# Side-chain swaps in a minibinder against a putative HNH homing endonuclease

The target is a putative HNH homing endonuclease from Bastillevirinae, or possibly one domain of it.

Target sequence: MKENWESLKGVVKHGDKYAVSTLGRVKNANTGRILKPYTTPLGYHQVSLCSNSQCKNYRVHRLVALVFIPNPDNKREVNHKDTNKQNNCISNLEWSTSSENHKHAYAHGLMKPPVKKRTKPVKKTKPKPKGRNRAELTEQDVIEIRKLAATGEYTHEKLSTMFGVHRRTISYIIQRKTWADVG

Starting binder: SEEEEDRAFPKFNEALPDIKEEYKKNGFSEELFQRFKAKAVEIMGMTDEQNIRNMMSNMFEDDQ

Modelled complex:
Amino acid sequence: MKENWESLKGVVKHGDKYAVSTLGRVKNANTGRILKPYTTPLGYHQVSLCSNSQCKNYRVHRLVALVFIPNPDNKREVNHKDTNKQNNCISNLEWSTSSENHKHAYAHGLMKPPVKKRTKPVKKTKPKPKGRNRAELTEQDVIEIRKLAATGEYTHEKLSTMFGVHRRTISYIIQRKTWADVG
Amino acid sequence: SEEEEDRAFPKFNEALPDIKEEYKKNGFSEELFQRFKAKAVEIMGMTDEQNIRNMMSNMFEDDQ
């Protein structure tokens, strides 16, 4: 495949002077310098794009998909078809959902089936009840937490993961020990 | 996890102004890299030195 380049201007924050290629390379379009990617703990290539001394990280496969792959269904994730997270050629990428990515990874033997019948908590002594550095909740978040809890489809643990707070915080919200004046 | 990385990078980026200012004045040095690496290890949990060097290059060499 011939390598083609497209600008990241107006595509992502701090992207104005950068371009991304169909082979998954990123360059400073002003200097021609090809950025050396670094690898996340999960194996994804990342680069840092900077302007005015401010930087933001981007996963390379997402940059490629944003520029080159139409996303009419507004899917949130990008999947590597061959399961190689460092193969960021356009032909290896597709927009996907979390559910589709789990099915794809499972079909390729990369993960075990979810342990739905597990009833015991994972750890009781490891998690300190610390939520001091998680995202702050808004009144709308509290309303949504209570709405989702009322469906019966979401455990307090699942809600805590979804909203970035400790499970005890979810319990207190639902019991109205906190945020009692909301909703 | 990807969510942990996404939360850590803003904190990491906020810890760099003194290092970035010194890079602007004096350029690269191994001492400055070791200060950058310490932050990358502490805040981002990075372990591979070459990855950390590539990240520093991304963040500092193209911002001039």

All structures and binding effects described here are inferred by computation, and none has been observed experimentally.

## Helix 3, the tail and their partners in helix 1

The first round makes two swaps in the binder, E5L and N58A. Glu5, in helix 1, rests on the target's Thr40 and forms a salt bridge with its Arg59. Asn58, in helix 3, lies against target Leu35, Val47 and Ser48 and hydrogen-bonds to the backbone of Lys36 and Ser48. Predicted affinity decreases sharply, and the binder cannot be placed reliably. Neither new side chain can form hydrogen bonds, so either may remove an anchor. The starting design remains the parent, the best design so far and the basis of the next round.

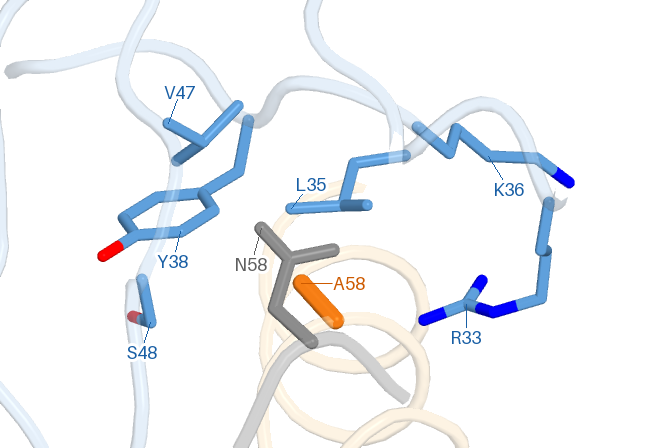
N58A near target Leu35, Lys36, Val47 and Ser48, with the old side chain gray, the new one orange and target residues blue. In every panel, a dashed line is a polar contact in that particular model; the text follows the consensus of the predictions, so the two can differ.

S57Y replaces a helix 3 serine that hydrogen-bonds to the target's Arg33. The swap is predicted to be harmful and is dropped. Tyrosine only grazes Arg33, while binder Glu61 loses its salt bridge to that arginine and binder Asn58 loses hold of target Ser48. The bulky ring probably disturbs its neighbours.

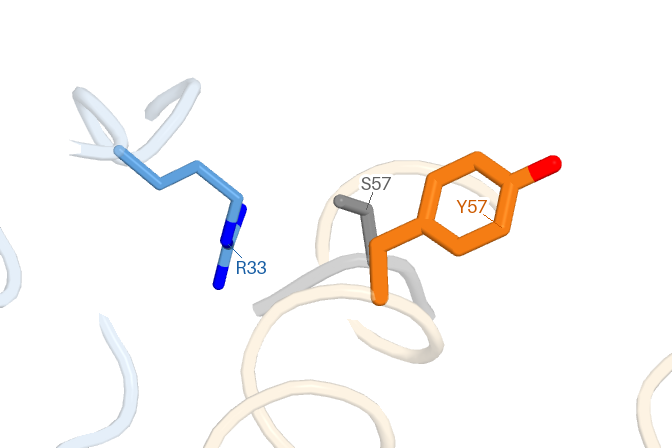
S57Y beside target Arg33.

In the binder's tail, D63N alters an aspartate that touches target Cys50 and Ser53, hydrogen-bonding to the serine's side chain and backbone. The variant is a better predicted binder and becomes the parent. Asn63 merely brushes target Lys17 and Cys50, so local contacts do not explain the gain. Far away, binder Glu2 acquires a hydrogen bond to target Thr40 and a salt bridge to Arg59.

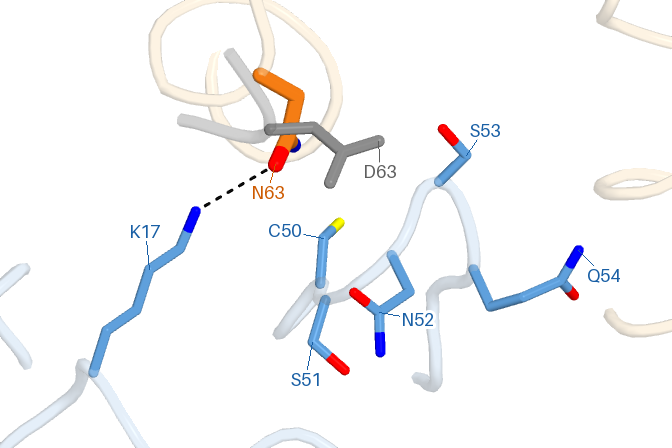
D63N with target Lys17, Cys50 and Ser53.

N51S, S57D and N58Q all fall in helix 3. Asn51 lies on target Tyr38 and Thr39 and bonds to the Thr39 backbone, Ser57 now scarcely reaches Arg33, and Asn58 touches Leu35 and Ser48 while bonding to the Lys36 and Ser48 backbone. Predicted affinity increases, and all three swaps are kept. Ser51 retains the backbone bond and the Tyr38 contact, and Asp57 stays marginal. Gln58 preserves its predecessor's bonds and packs against target Leu35, Tyr38 and Val47. In helix 1, Glu2 trades its recent gains for a bond to target Tyr44, and Glu5 bonds to Thr40 and the Leu42 backbone. The longer amide at 58 may fit better, although its effect is not isolated.

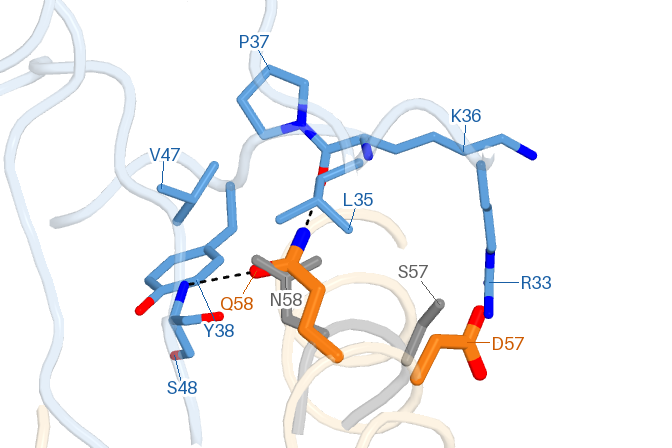
N58Q and S57D with target Arg33, Leu35, Lys36, Tyr38, Val47 and Ser48.

S51D and M55V change two binder residues that rest on target Tyr38, with Ser51 also bonding to the Thr39 backbone. The pair scores far below the parent and is discarded. Both replacements keep those contacts, but binder Asn54 loses its bond to the target's Pro37 backbone, and Gln58 comes off Tyr38. The added charge, or a β-branched valine poorly suited to a helix, may unseat helix 3.

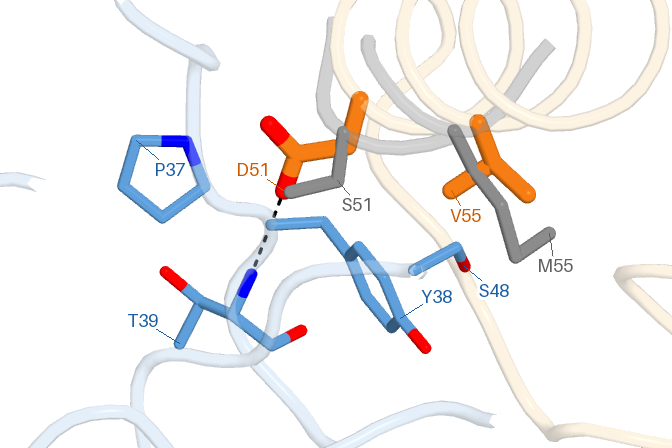
S51D and M55V near target Pro37, Tyr38 and Thr39.

## Helix 1 and the target's strands

The next round combines S1A, E5R and F9W. The binder's Ser1 hardly touches target Leu42. Glu5 packs and hydrogen-bonds at Thr40 and Leu42, bonds to Gln46 and pairs with Arg59, while Phe9 covers Cys55, Lys56 and Asn57. The calculation strongly disfavors the combination, and the parent stands. Ala1 has no stable partner, and Trp9 keeps the ring's contacts and adds a bond to the Cys55 backbone. Arg5, however, puts a positive charge beside target Arg59, and binder Glu2 leaves Leu42 and Tyr44. Repulsion is the likeliest cause, which leaves the merit of tryptophan unresolved.

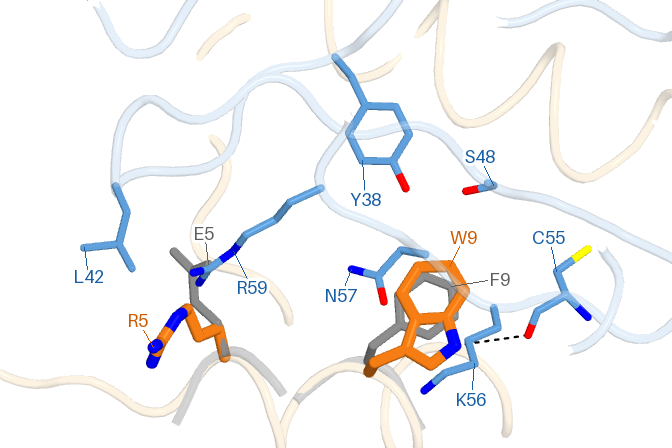
F9W and E5R with target Leu42, Cys55, Lys56, Asn57 and Arg59, the old binder laid onto the new pose.

F9L, Q58E and Q64R replace the ring on target Cys55 to Asn57, the amide bonded to the target's Lys36 and Ser48 backbone, and a terminal glutamine with no lasting contact. The result is a much poorer predicted binder, with no dependable pose, and is set aside. Leucine offers less surface than phenylalanine, and glutamate cannot donate hydrogen bonds to backbone carbonyls. Either could be responsible.

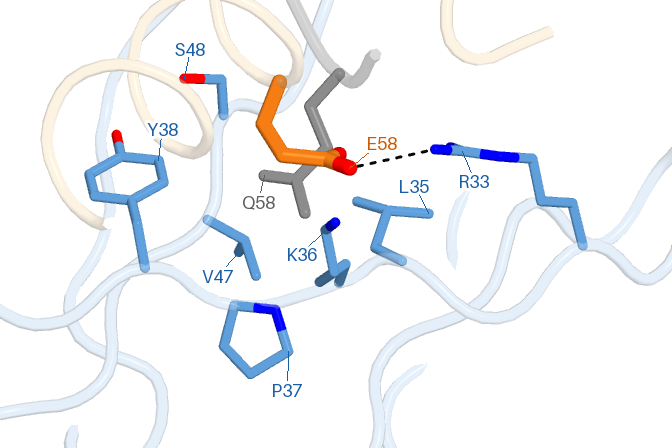
Q58E near target Leu35, Lys36, Tyr38, Val47 and Ser48.

N13Q lengthens a helix 1 side chain that, in this parent, only skims target Cys55. The swap is predicted to be harmless, scoring about level with the parent, and is not adopted. Gln13 packs against Cys55 and bonds to its backbone, which shows that an added contact need not raise predicted affinity.

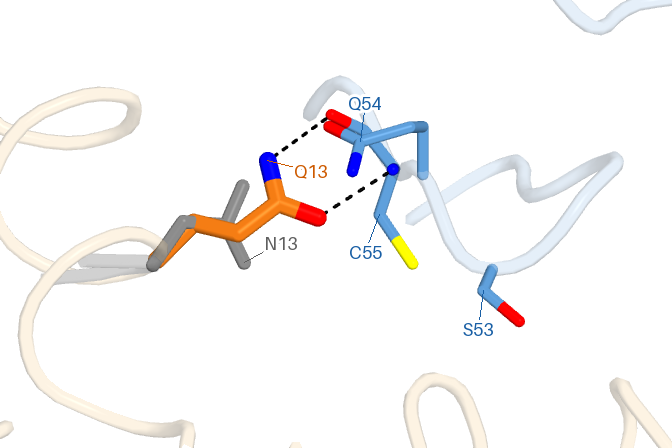
N13Q beside target Ser53, Gln54 and Cys55.

D6S and Q58E alter binder Asp6, a salt-bridge partner of target Arg59, and Gln58, which sits among target Leu35, Tyr38 and Val47 with its backbone bonds. Predicted affinity decreases steeply, and neither swap is retained. Once more no credible pose emerges. The recurrence casts suspicion on a charge at 58, but removing the acid at 6 could also contribute.

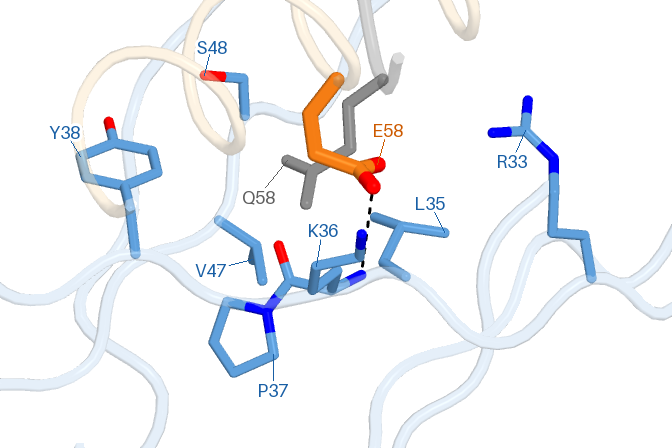
Q58E with target Leu35, Lys36, Pro37, Tyr38, Val47 and Ser48.

N13Q returns alongside K20R and M46I. Binder Asn13 and Lys20 make glancing contact with target Cys55 and Ser53 respectively, and Met46, in the loop before helix 3, rests on Tyr38. The set is favored by the calculation and forms the new parent. Gln13 again engages Cys55, Arg20 now packs against Ser53, and Ile46 stays on Tyr38. Since N13Q alone is neutral, the benefit probably comes from the other swaps or from the combination.

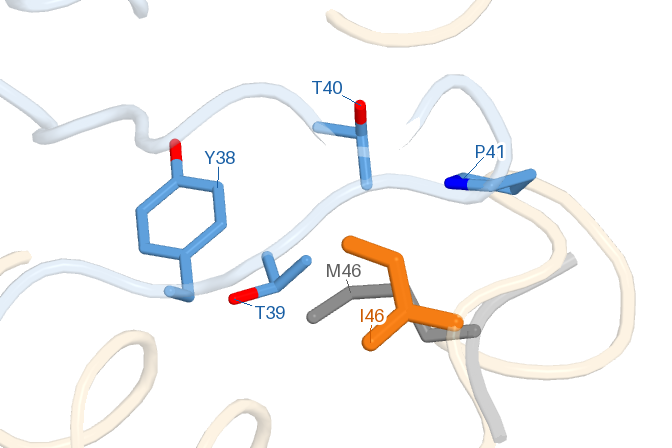
M46I near target Tyr38, Thr39, Thr40 and Pro41.

## The N-terminal end and the loops

E2Q neutralizes a binder glutamate that lies against target Leu42, Tyr44 and Arg59, bonding to Tyr44 through its side chain and to Arg59 through its backbone. The variant scores below the parent and is not kept. Gln2 touches only Arg59. Losing Leu42 and Tyr44 is the probable cost, though it is unclear why so similar a side chain lets go.

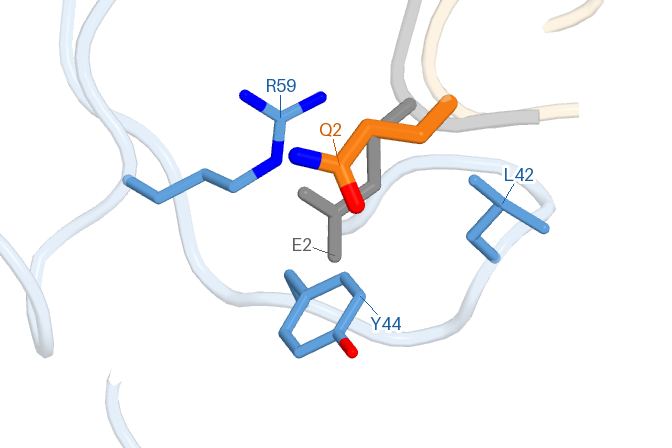
E2Q with target Leu42, Tyr44 and Arg59.

E2A, S51H and E61D follow. Besides Glu2, they replace Ser51, on target Tyr38 and the Thr39 backbone, and Glu61, which bonds to target Asn28 and pairs with Arg33. Together they are predicted to be very harmful, and the parent is unchanged. The pose is too uncertain to read. Alanine may be too short to cover Leu42 and Tyr44, or histidine too large for its site.

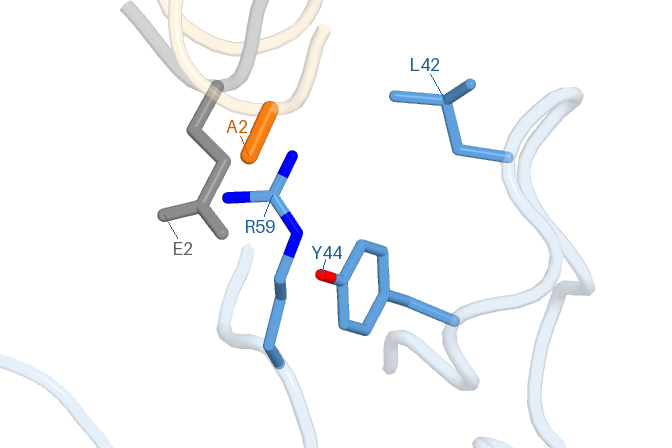
E2A near target Leu42, Tyr44 and Arg59.

G45S, I46F and N63D all lie in binder loops. Gly45 is barely in reach of target Pro41, Ile46 rests on Tyr38, and Asn63 brushes Ser53. This variant scores well below the parent and is abandoned. Ser45 and Asp63 remain peripheral, and Phe46 adds contact with Pro41, but binder Glu2 loses its contact with Leu42 and its bond to Arg59, and Glu5 its bond to Thr40. A bulkier loop may displace helix 1, and the round also reverses the favored D63N.

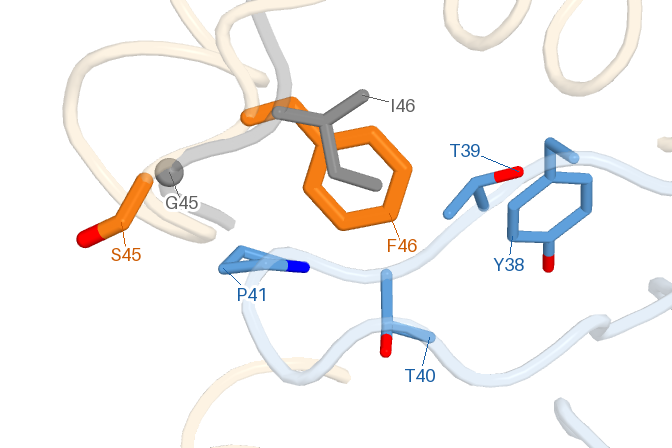
I46F and G45S beside target Tyr38, Thr39, Thr40 and Pro41.

## The helix 1 face opposite target Cys55 and Arg59

F9L, now made alone, replaces the ring spanning target Cys55, Lys56 and Asn57. Predicted affinity decreases greatly, so Phe9 stays. Leucine reaches only Asn57, and binder Gln13 no longer packs on Cys55, although Ile46 picks up Pro41. A broad aromatic face appears to suit this stretch of strand better than a branched aliphatic group.

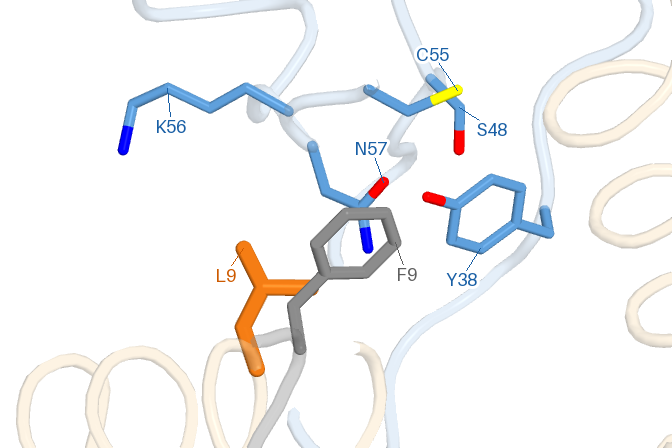
F9L with target Cys55, Lys56 and Asn57.

E2S, F9M and D57S change the glutamate on target Leu42, Tyr44 and Arg59, the same ring, and an aspartate at the fringe of target Arg33. The calculation heavily disfavors them, and none is carried forward. Ser2 keeps only the backbone bond to Arg59, Ser57 remains marginal, and Met9, like leucine, touches only Asn57. Reduced packing at positions 2 and 9 is a plausible explanation.

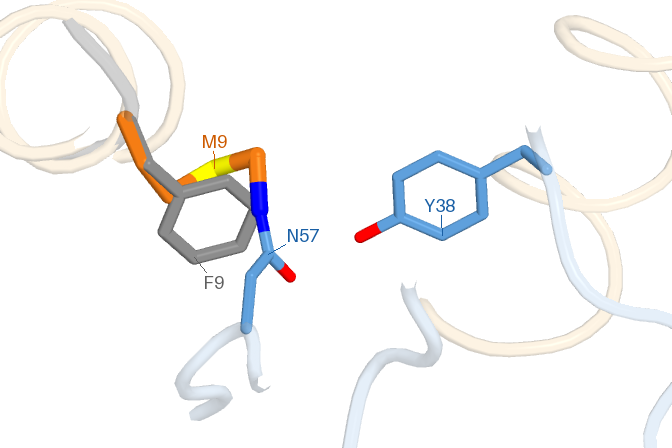
F9M near target Tyr38 and Asn57, the old binder laid onto the new pose.

E2F and E61D again replace Glu2, on target Leu42, Tyr44 and Arg59, and Glu61, the partner of target Asn28 and Arg33. The pair is predicted to be helpful and passes into the parent. Phe2 gives up the hydrogen bond to Tyr44 but retains the packing and the backbone bond to Arg59, whereas Asp61 has no persistent contact. Binder Ile46 gains target Thr40, Asn63 bonds through its backbone to Thr31, and Glu5 exchanges its Leu42 backbone bond for one to Gln46. Neither swap is isolated, but covering the target's surface seems to matter more at position 2 than carrying a charge.

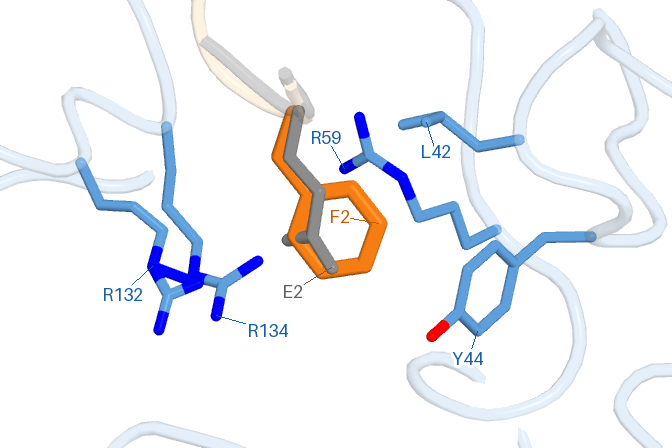
E2F with target Leu42, Tyr44, Arg59, Arg132 and Arg134, the old binder laid onto the new pose.

E5D, R20Q and Q64M alter Glu5, which engages target Thr40, Leu42, Gln46 and Arg59, together with Arg20, on target Ser53, and Gln64, whose backbone bonds to target Asn28. The variant is a far poorer predicted binder and is rejected. None of the replacements holds a steady contact, and the binder shifts: its Phe2 leaves Leu42 and Tyr44 while its Asp62 settles on target Lys17 and Tyr18. Aspartate keeps the charge at 5 but may be too short to reach the same partners.

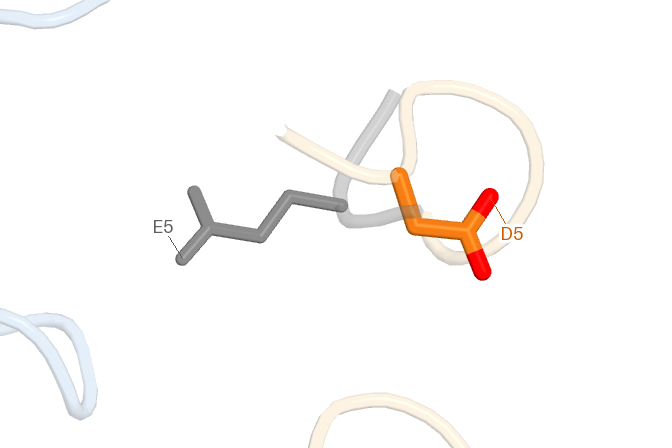
E5D with the old binder laid onto the new pose and no target residue close enough to draw.

## The resulting interface

The best design carries E2F, N13Q, K20R, M46I, N51S, S57D, N58Q, E61D and D63N. It is a far better predicted binder than the starting design, and its interface is modelled with confidence.

Final binder: SFEEEDRAFPKFQEALPDIREEYKKNGFSEELFQRFKAKAVEIMGITDEQSIRNMMDQMFDDNQ

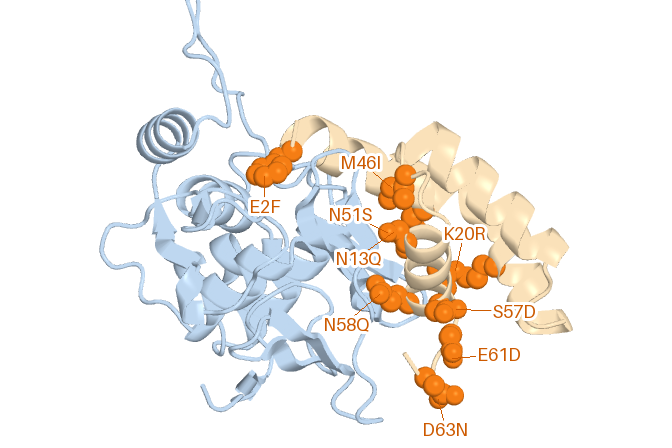
The final complex, with the target pale blue, the binder pale orange and side chains that differ from the start as orange spheres.

On helix 1, the predictions favor a side chain at 2 that covers target Leu42 and Tyr44, as phenylalanine does, and an aromatic ring at 9 across Cys55 to Asn57. They favor acids facing target Arg59, with the reach of glutamate at 5 and an aspartate at 6. Binder Gln13 and Arg20 extend this face to target Cys55 and Ser53.

On helix 3, they favor neutral polar groups that bond to the target's backbone: serine at 51, asparagine at 54 and glutamine at 58. Binder Ile46 and Met55 supply nonpolar packing on target Tyr38, and Met59 on Cys55. The tail appears more tolerant of lost contacts, with asparagine preferred to aspartate at 63.

The clearest swaps to avoid are leucine at 9, glutamine at 2 and tyrosine at 57, each disfavored alone. Evidence from combined swaps also argues against a positive or shortened side chain at 5, very small residues at 2, methionine at 9, and alanine or glutamate at 58.